Designing a minibinder against a Gordonia DNA-binding protein

An isoleucine on one strand of the target sits amid a cluster of the starting binder's hydrophobic side chains. The target is a DNA-binding protein from Gordonia, possibly just one domain of it, and the binder has 91 residues.

Target: MNPIIIDTDSGDELWVASACADHAGVNLREWNAHVSRGRAPAPVARIGHLQLWVAHEVHSWTLERRLTGTNPLRVIRLADDRVGQV

Starting binder: SEYRRLLREAISSLERLIRSEKVSDEMKEFLSIALDRLKKVEASGDEELLRRFFELRSKPYFREFLIPIEAEDSGGKRYPKFRFYFRVSPQ

The two are predicted to dock like this:
Amino acid sequence: MNPIIIDTDSGDELWVASACADHAGVNLREWNAHVSRGRAPAPVARIGHLQLWVAHEVHSWTLERRLTGTNPLRVIRLADDRVGQV
Amino acid sequence: SEYRRLLREAISSLERLIRSEKVSDEMKEFLSIALDRLKKVEASGDEELLRRFFELRSKPYFREFLIPIEAEDSGGKRYPKFRFYFRVSPQ
Repeated sequence: MNPIIIDTDSGDELWVASACADHAGVNLREWNAHVSRGRAPAPVARIGHLQLWVAHEVHSWTLERRLTGTNPLRVIRLADDRVGQV
Repeated sequence: SEYRRLLREAISSLERLIRSEKVSDEMKEFLSIALDRLKKVEASGDEELLRRFFELRSKPYFREFLIPIEAEDSGGKRYPKFRFYFRVSPQ
């Protein structure tokens, strides 16, 4: 069983911070730093202290980081035999 | 009633997920907020609220529990209700 949070107005899936970090391949502290510096997508909702992000925005942001070479995991992969591109 | 039975099923499912090592701490926090709301509806005995909670379901291979939870956007404005899904595994 896997719980899913859906925004009832948009139909978008929403993620908690740890899901965003896992998707981006970073730890939660690094994710929070990206958010606080305005480099990650802004959260769209808060329930108490819990912040929520739109999943497809986090996905798009993650892809853009990999293509521009700013993703630490991409740097590691480029040192590997599996060739990415720029 | 059927709605009462579904409410107990949802409560049991949330309690199981909150104890699971496969569920992140943040998701456990969300689930705990949802669980608290369901328990308050159960304790109230208000059948109209119970009926409203379970209006949206219908997939043959999973159940949907719509749990209204208030949220704020980043500007502090009130926010629409959230849906919460359980998938009852047949597969």

That isoleucine is the target's I47, and the binder meets it with F30, I33, I69 and A71. Nearby, the binder's K81, R83 and Y85 make backbone hydrogen bonds with the target's T8, I6 and I4, respectively. Every structure here is modelled, and every verdict on binding is a prediction from that model rather than a measurement. Each mutant carries one or more swaps in the binder and is compared with the reference, the best design so far, which stays in place until a mutant beats it.

1. Does E29→D favour or disfavour binding? Prediction: it strongly disfavours it. E29, in the binder's second helix, only grazes the target's L50, yet shortening it by one carbon leaves no reliable pose. Aspartate's poorer fit in helices may contribute, but the contacts do not explain so large a loss.

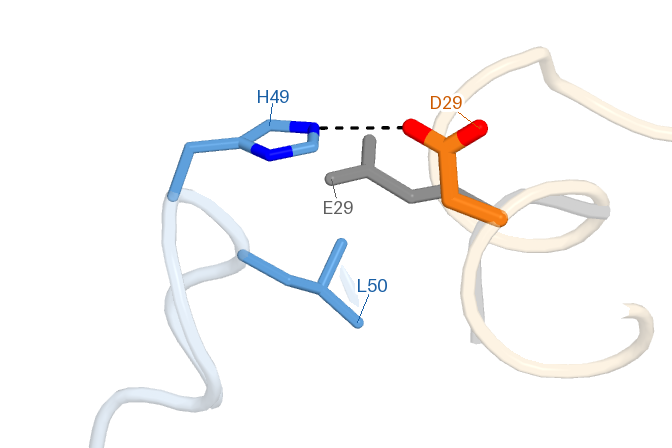
E29→D beside the target's H49 and L50, with the old side chain gray, the new one orange and target residues blue. Throughout, dashed lines are the polar contacts of just the one model drawn; the text follows the consensus of the predictions, so the two can differ.

2. How is binding affected by E29→R with R87→I? Prediction: very negatively. E29 and R87 only brush the target's L50 and M1, respectively, but the mutant cannot be placed with confidence. One charge is reversed and another removed, and their effects cannot be separated.

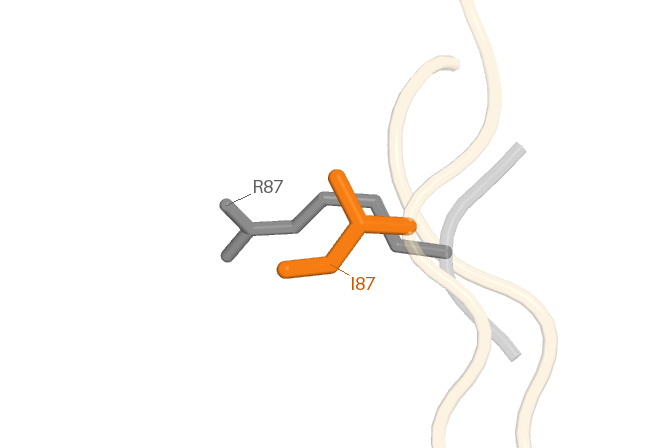
R87→I, with the mutant laid onto the reference pose and no target residue near enough to draw.

3. Does binding survive Y85→L intact? Prediction: no, it weakens. Y85, on the binder's second strand, lies against the target's I4 and I6. Leucine keeps only I6 and loses the backbone bond to I4. Binder E29 gains a hydrogen bond to target H49, which apparently cannot offset the looser strand pairing.

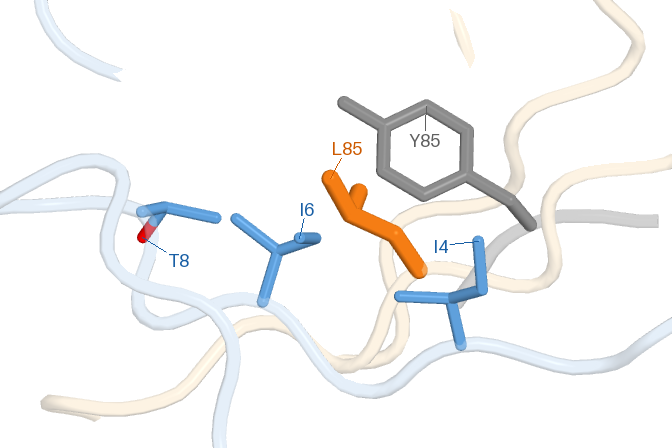
Y85→L beside the target's I4, I6 and T8.

4. Is there any binding benefit from Y85→W? Prediction: none, it is a liability. Tryptophan retains the backbone bond to the target's I4 and the packing against I4 and I6, so the contacts offer no explanation.

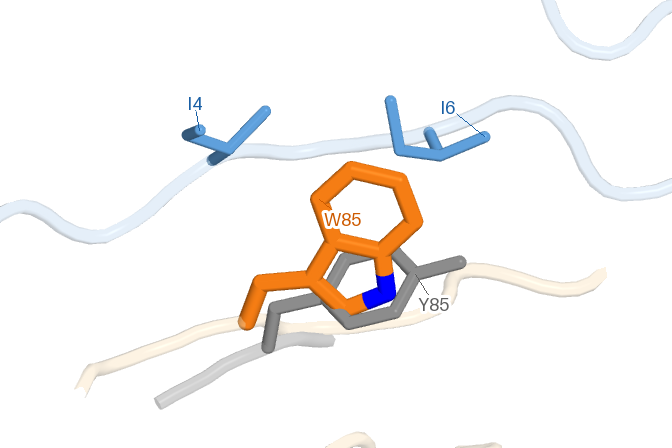
Y85→W beside the target's I4 and I6.

5. Do R16→Y, E29→D, R83→Y and F84→E together favour or disfavour binding? Prediction: they disfavour it. The pose shifts, and binder position 83 loses its backbone bond to target I6. Hydrogen bonds from binder S24 to target S18 and binder K81 to target T8 also go. Several anchors seem to loosen, though no single swap can be blamed.

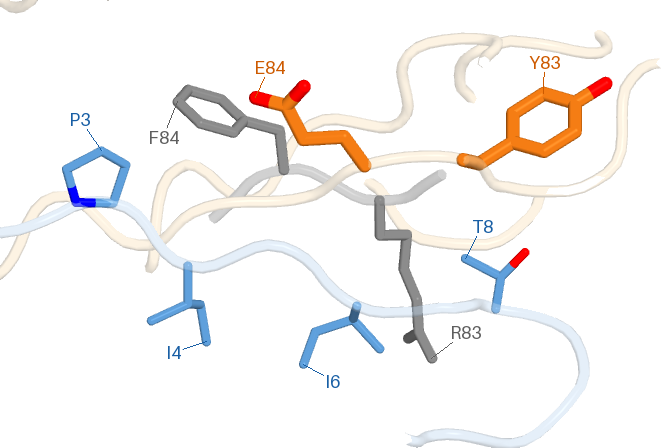
R83→Y and F84→E beside the target's P3, I4, I6 and T8.

6. How is binding affected by F30→E? Prediction: very negatively. F30 reaches from the second helix onto the target's I5, I47 and L50, and with glutamate no convincing pose remains. Burying a charge on this hydrophobic patch is probably too costly.

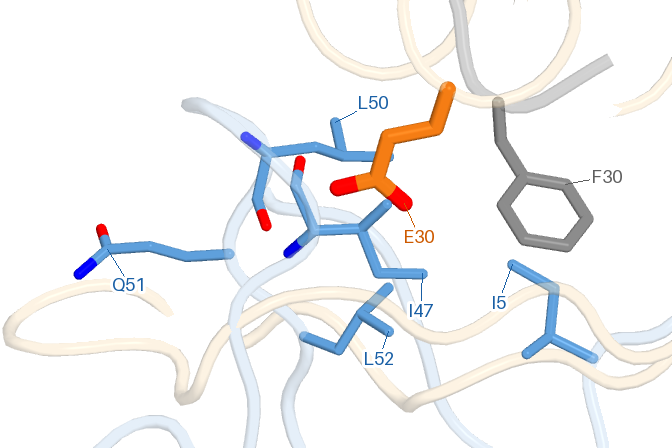
F30→E, laid onto the reference pose, beside the target's I5, I47, L50, Q51 and L52.

7. Does binding survive E26→D with S74→R intact? Prediction: yes, and it improves. At the start of the second helix, D26 gives up the target's L50 but keeps the hydrogen bond to S18 and adds bonds to the backbone of A17 and S18. A short carboxylate suits such a helix end. Binder loop residue 74, formerly just skimming target V44, now bonds to the backbone of A42, P43 and V44 and forms a salt bridge with E57. Either swap could be responsible, and both enter the new reference.

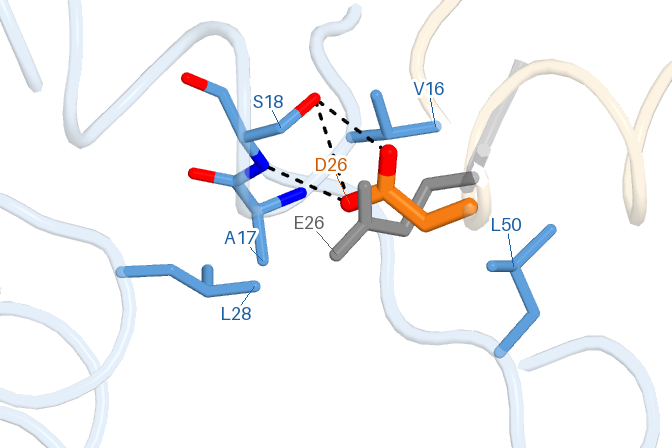
E26→D beside the target's V16, A17, S18, L28 and L50.

8. Is there any binding benefit from K81→P with R83→T? Prediction: no benefit, no harm. K81 by now hardly reaches the target, so proline has little to lose. T83 trades a backbone bond with the target's I6 for bonds with T8, perhaps an even exchange. Neither swap is kept.

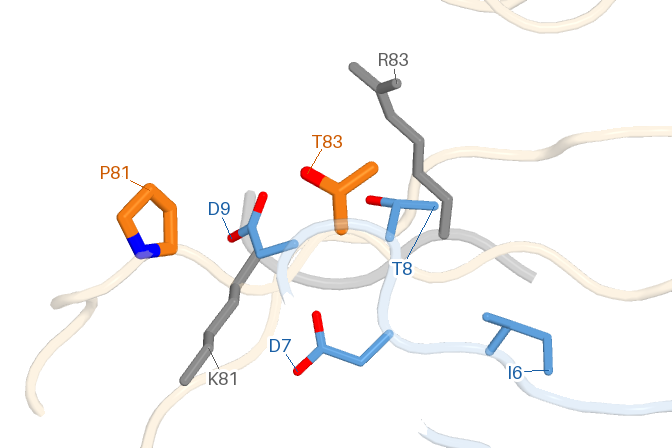
R83→T and K81→P beside the target's I6, D7, T8 and D9.

9. Do M27→F, E29→R, L31→F and E70→L favour or disfavour binding? Prediction: they strongly disfavour it. In the reference, M27 fits against the target's P3, I5 and V16, L31 against P3, and E29 against L50. The mutant finds no dependable pose. Rigid rings may crowd this helix face, though E29→R also featured in an earlier large loss.

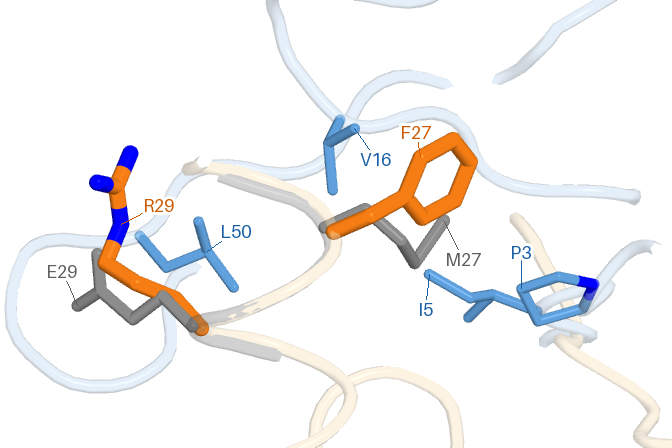
M27→F and E29→R, laid onto the reference pose, beside the target's P3, I5, V16 and L50.

10. How is binding affected by E70→N, F84→K, F86→Y and V88→I? Prediction: positively. The pose shifts, with the binder's strand sliding along the target's. K84 forms salt bridges with the target's D7 and D9, where phenylalanine had rested on I5. Y86 leaves target M1 to cover I5, D7, L14 and L52, while I88 moves to P3 and N70 stays marginal. A positive charge by the acids and a ring on the hydrophobic patch plausibly work together. All four swaps join the reference.

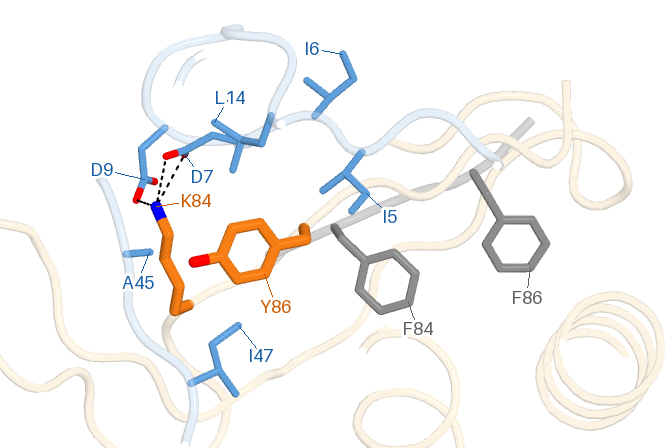
F86→Y and F84→K, with the old binder laid onto the new pose, beside the target's I5, I6, D7, D9, L14, A45 and I47.

11. Does binding survive V23→W, K84→R, I88→Y and P90→Y intact? Prediction: no, it weakens sharply. The binder adopts a different pose. R84 makes none of lysine's salt bridges, and position 88 leaves the target's P3 for V75. The three new rings may overfill the space around P3, but none is tested alone.

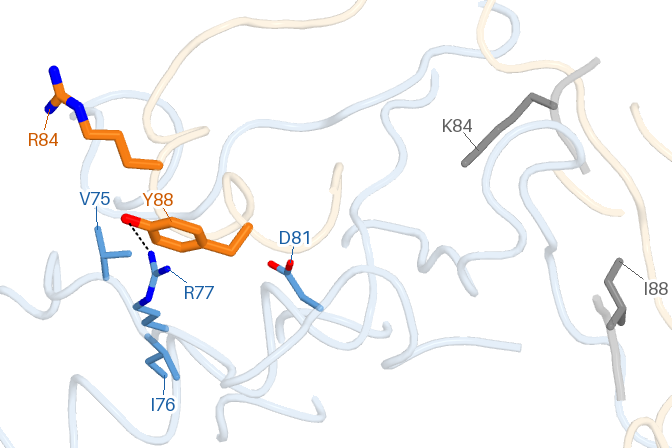
I88→Y and K84→R, with the old binder laid onto the new pose, beside the target's V75, I76, R77 and D81.

12. Is there any binding benefit from I69→L, R74→A, Y86→F and S89→R? Prediction: neither benefit nor harm. L69 still meets the target's I47, F86 still covers I5, L14 and L52, and R89 keeps the backbone bond to I4. A74 loses arginine's hydrogen bonds and its salt bridge to target E57, so these are either dispensable or compensated. The reference stands.

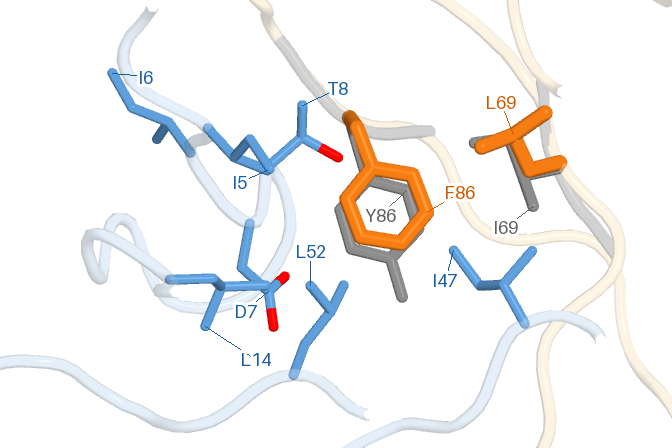
Y86→F and I69→L beside the target's I5, I6, D7, T8, L14, I47 and L52.

13. Do F53→M and A71→V favour or disfavour binding? Prediction: they do neither. Position 53, in the binder's third helix, has no lasting target contact either way. V71 gains packing on the target's I47, while binder R74 lets go of target V44 and E57, and these changes may cancel. Neither swap is kept.

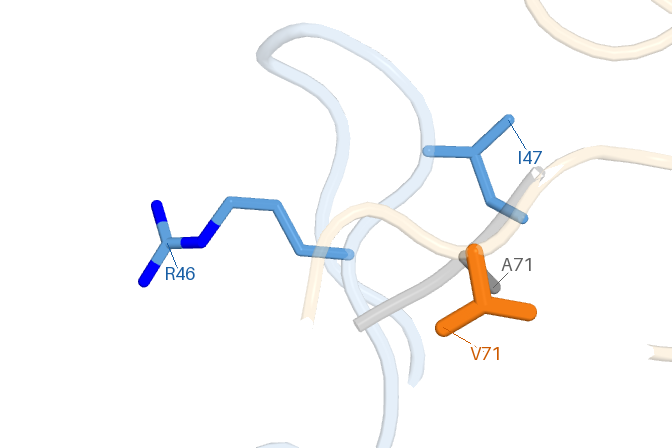
A71→V beside the target's R46 and I47.

14. How is binding affected by D26→W? Prediction: very negatively. D26 tucks against the target's V16 and hydrogen-bonds to A17 and S18. With tryptophan, no trustworthy pose emerges, probably because the bulky ring cannot accept those bonds or fit the space.

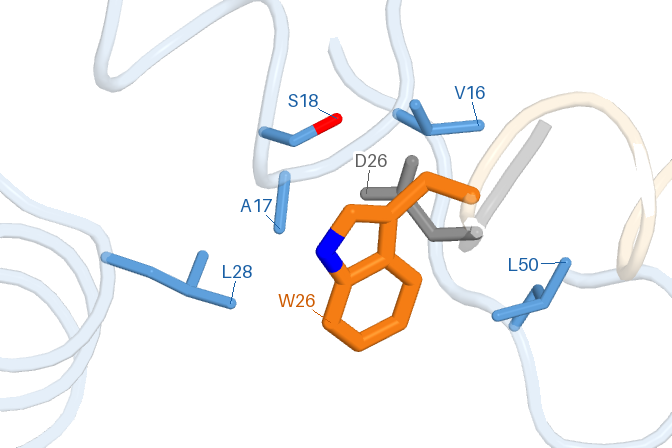
D26→W beside the target's V16, A17, S18, L28 and L50.

15. Does binding survive Y85→F intact? Prediction: yes, essentially intact. Since the strand slid, binder residue 85 holds the target's T8 through its backbone. Phenylalanine does the same, so the hydroxyl appears unnecessary. The reference keeps tyrosine.

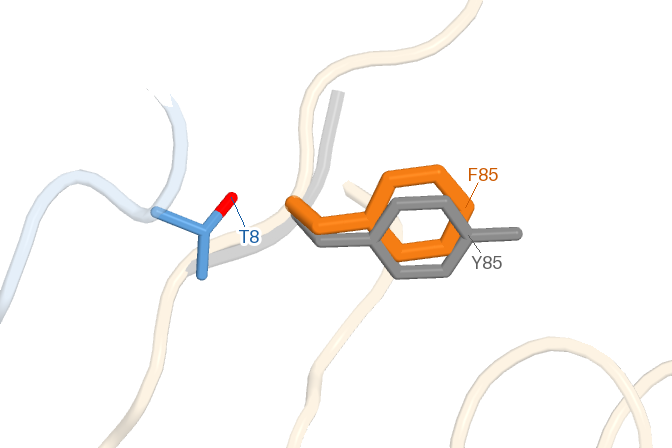
Y85→F beside the target's T8.

16. Is there any binding benefit from L31→V with D73→P? Prediction: none, the pair is a liability. The shorter V31 no longer reaches the target's P3, and binder I88 loses P3 too. P73 drops a faint loop contact with target V44 and A45. Thinner packing around P3 is a plausible cause, though proline may also distort the loop.

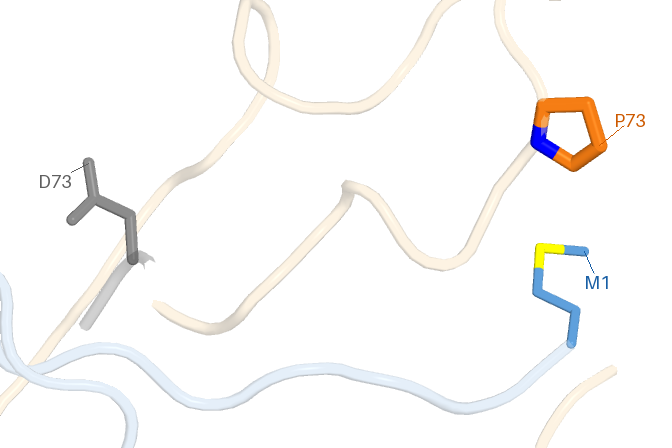
D73→P, with the old binder laid onto the new pose, and the target's M1.

17. Does P90→L favour or disfavour binding? Prediction: it favours it. Near the end of the binder's strand, proline scarcely meets the target's P3, whereas leucine nestles against both M1 and P3. Binder Q91 gains a backbone bond with target N2, and binder L17 moves from P3 to M1. Leucine probably helps by adding hydrophobic surface and suiting a strand better than proline. This mutant becomes the reference.

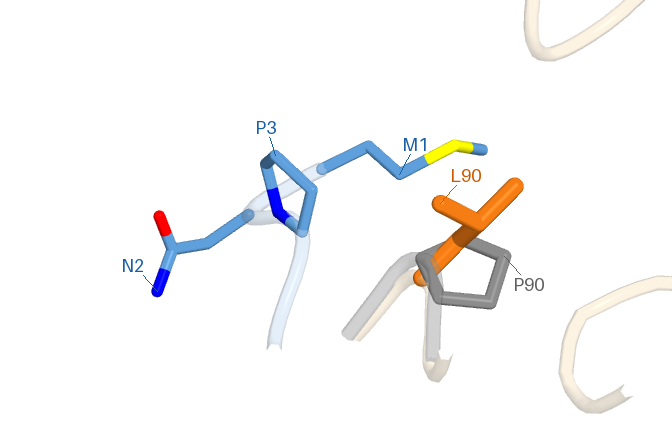
P90→L beside the target's M1, N2 and P3.

18. How is binding affected by Y61→G with R83→K? Prediction: negatively. Neither loop position holds a steady target contact before or after, so the contacts do not account for the loss. Glycine might loosen the binder's own fold.

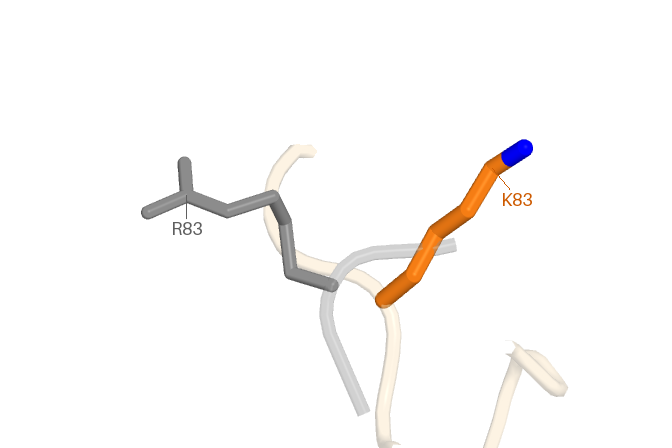
R83→K, with no target residue near enough to draw.

19. Does binding survive F30→R, K84→R, Y85→S and Y86→W intact? Prediction: no, it weakens drastically. No credible pose remains. The swaps disturb the binder's F30 and Y86 on the hydrophobic patch and its K84 by the target's D7 and D9. A charge at position 30 is a likely contributor, given the result with glutamate alone.

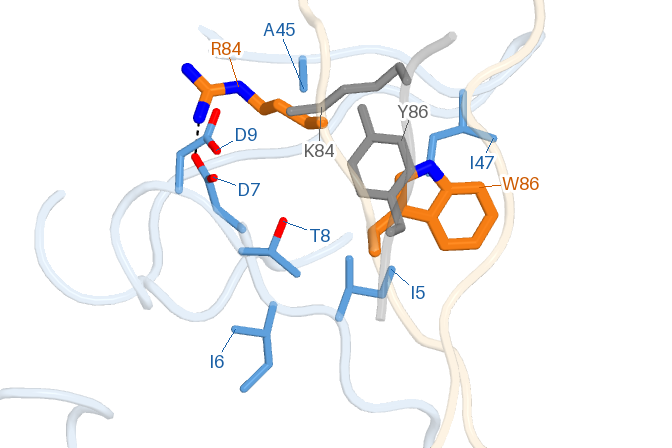
Y86→W and K84→R beside the target's I5, I6, D7, T8, D9, A45 and I47.

The best design overall is mutant 17, which carries E26→D, E70→N, S74→R, F84→K, F86→Y, V88→I and P90→L. It has a confidently modelled interface and is predicted to bind far better than the start.

Final binder: SEYRRLLREAISSLERLIRSEKVSDDMKEFLSIALDRLKKVEASGDEELLRRFFELRSKPYFREFLIPINAEDRGGKRYPKFRKYYRISLQ

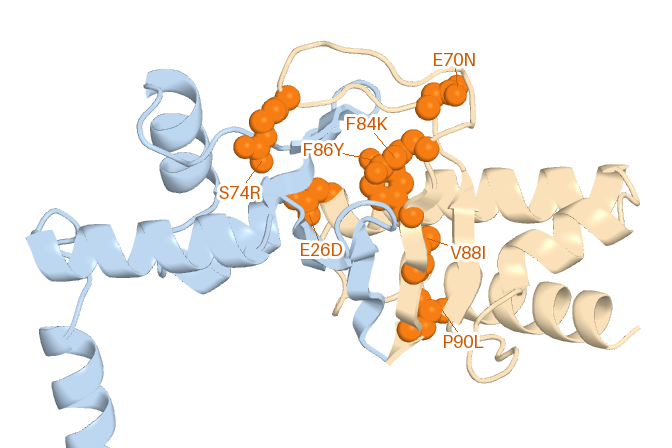
The final complex, with the target pale blue, the binder pale orange and side chains that differ from the start as orange spheres.

What does this target want from a binder? The predictions favour hydrophobic cover for the target's I5, L14, I47, L50 and L52, supplied by the binder's F30, I69 and a tyrosine or phenylalanine at 86. They also favour backbone pairing, with binder R87, S89 and Q91 alongside target I6, I4 and N2. Around the target's M1 and P3, they prefer medium-sized hydrophobic side chains such as the binder's M27, L31 and L90.

At the polar edges, the favoured designs place binder D26 by the target's A17 and S18, and binder K84 by its D7 and D9, though each arrives with other swaps. The bridge from binder R74 to target E57 looks optional.

In the binder, the predictions argue against a charge at 30, a bulky ring at 26 and proline at 90. Replacing E29, putting arginine at 84 and adding rings near the target's P3 also accompany predicted losses, mostly in combinations that leave the cause uncertain.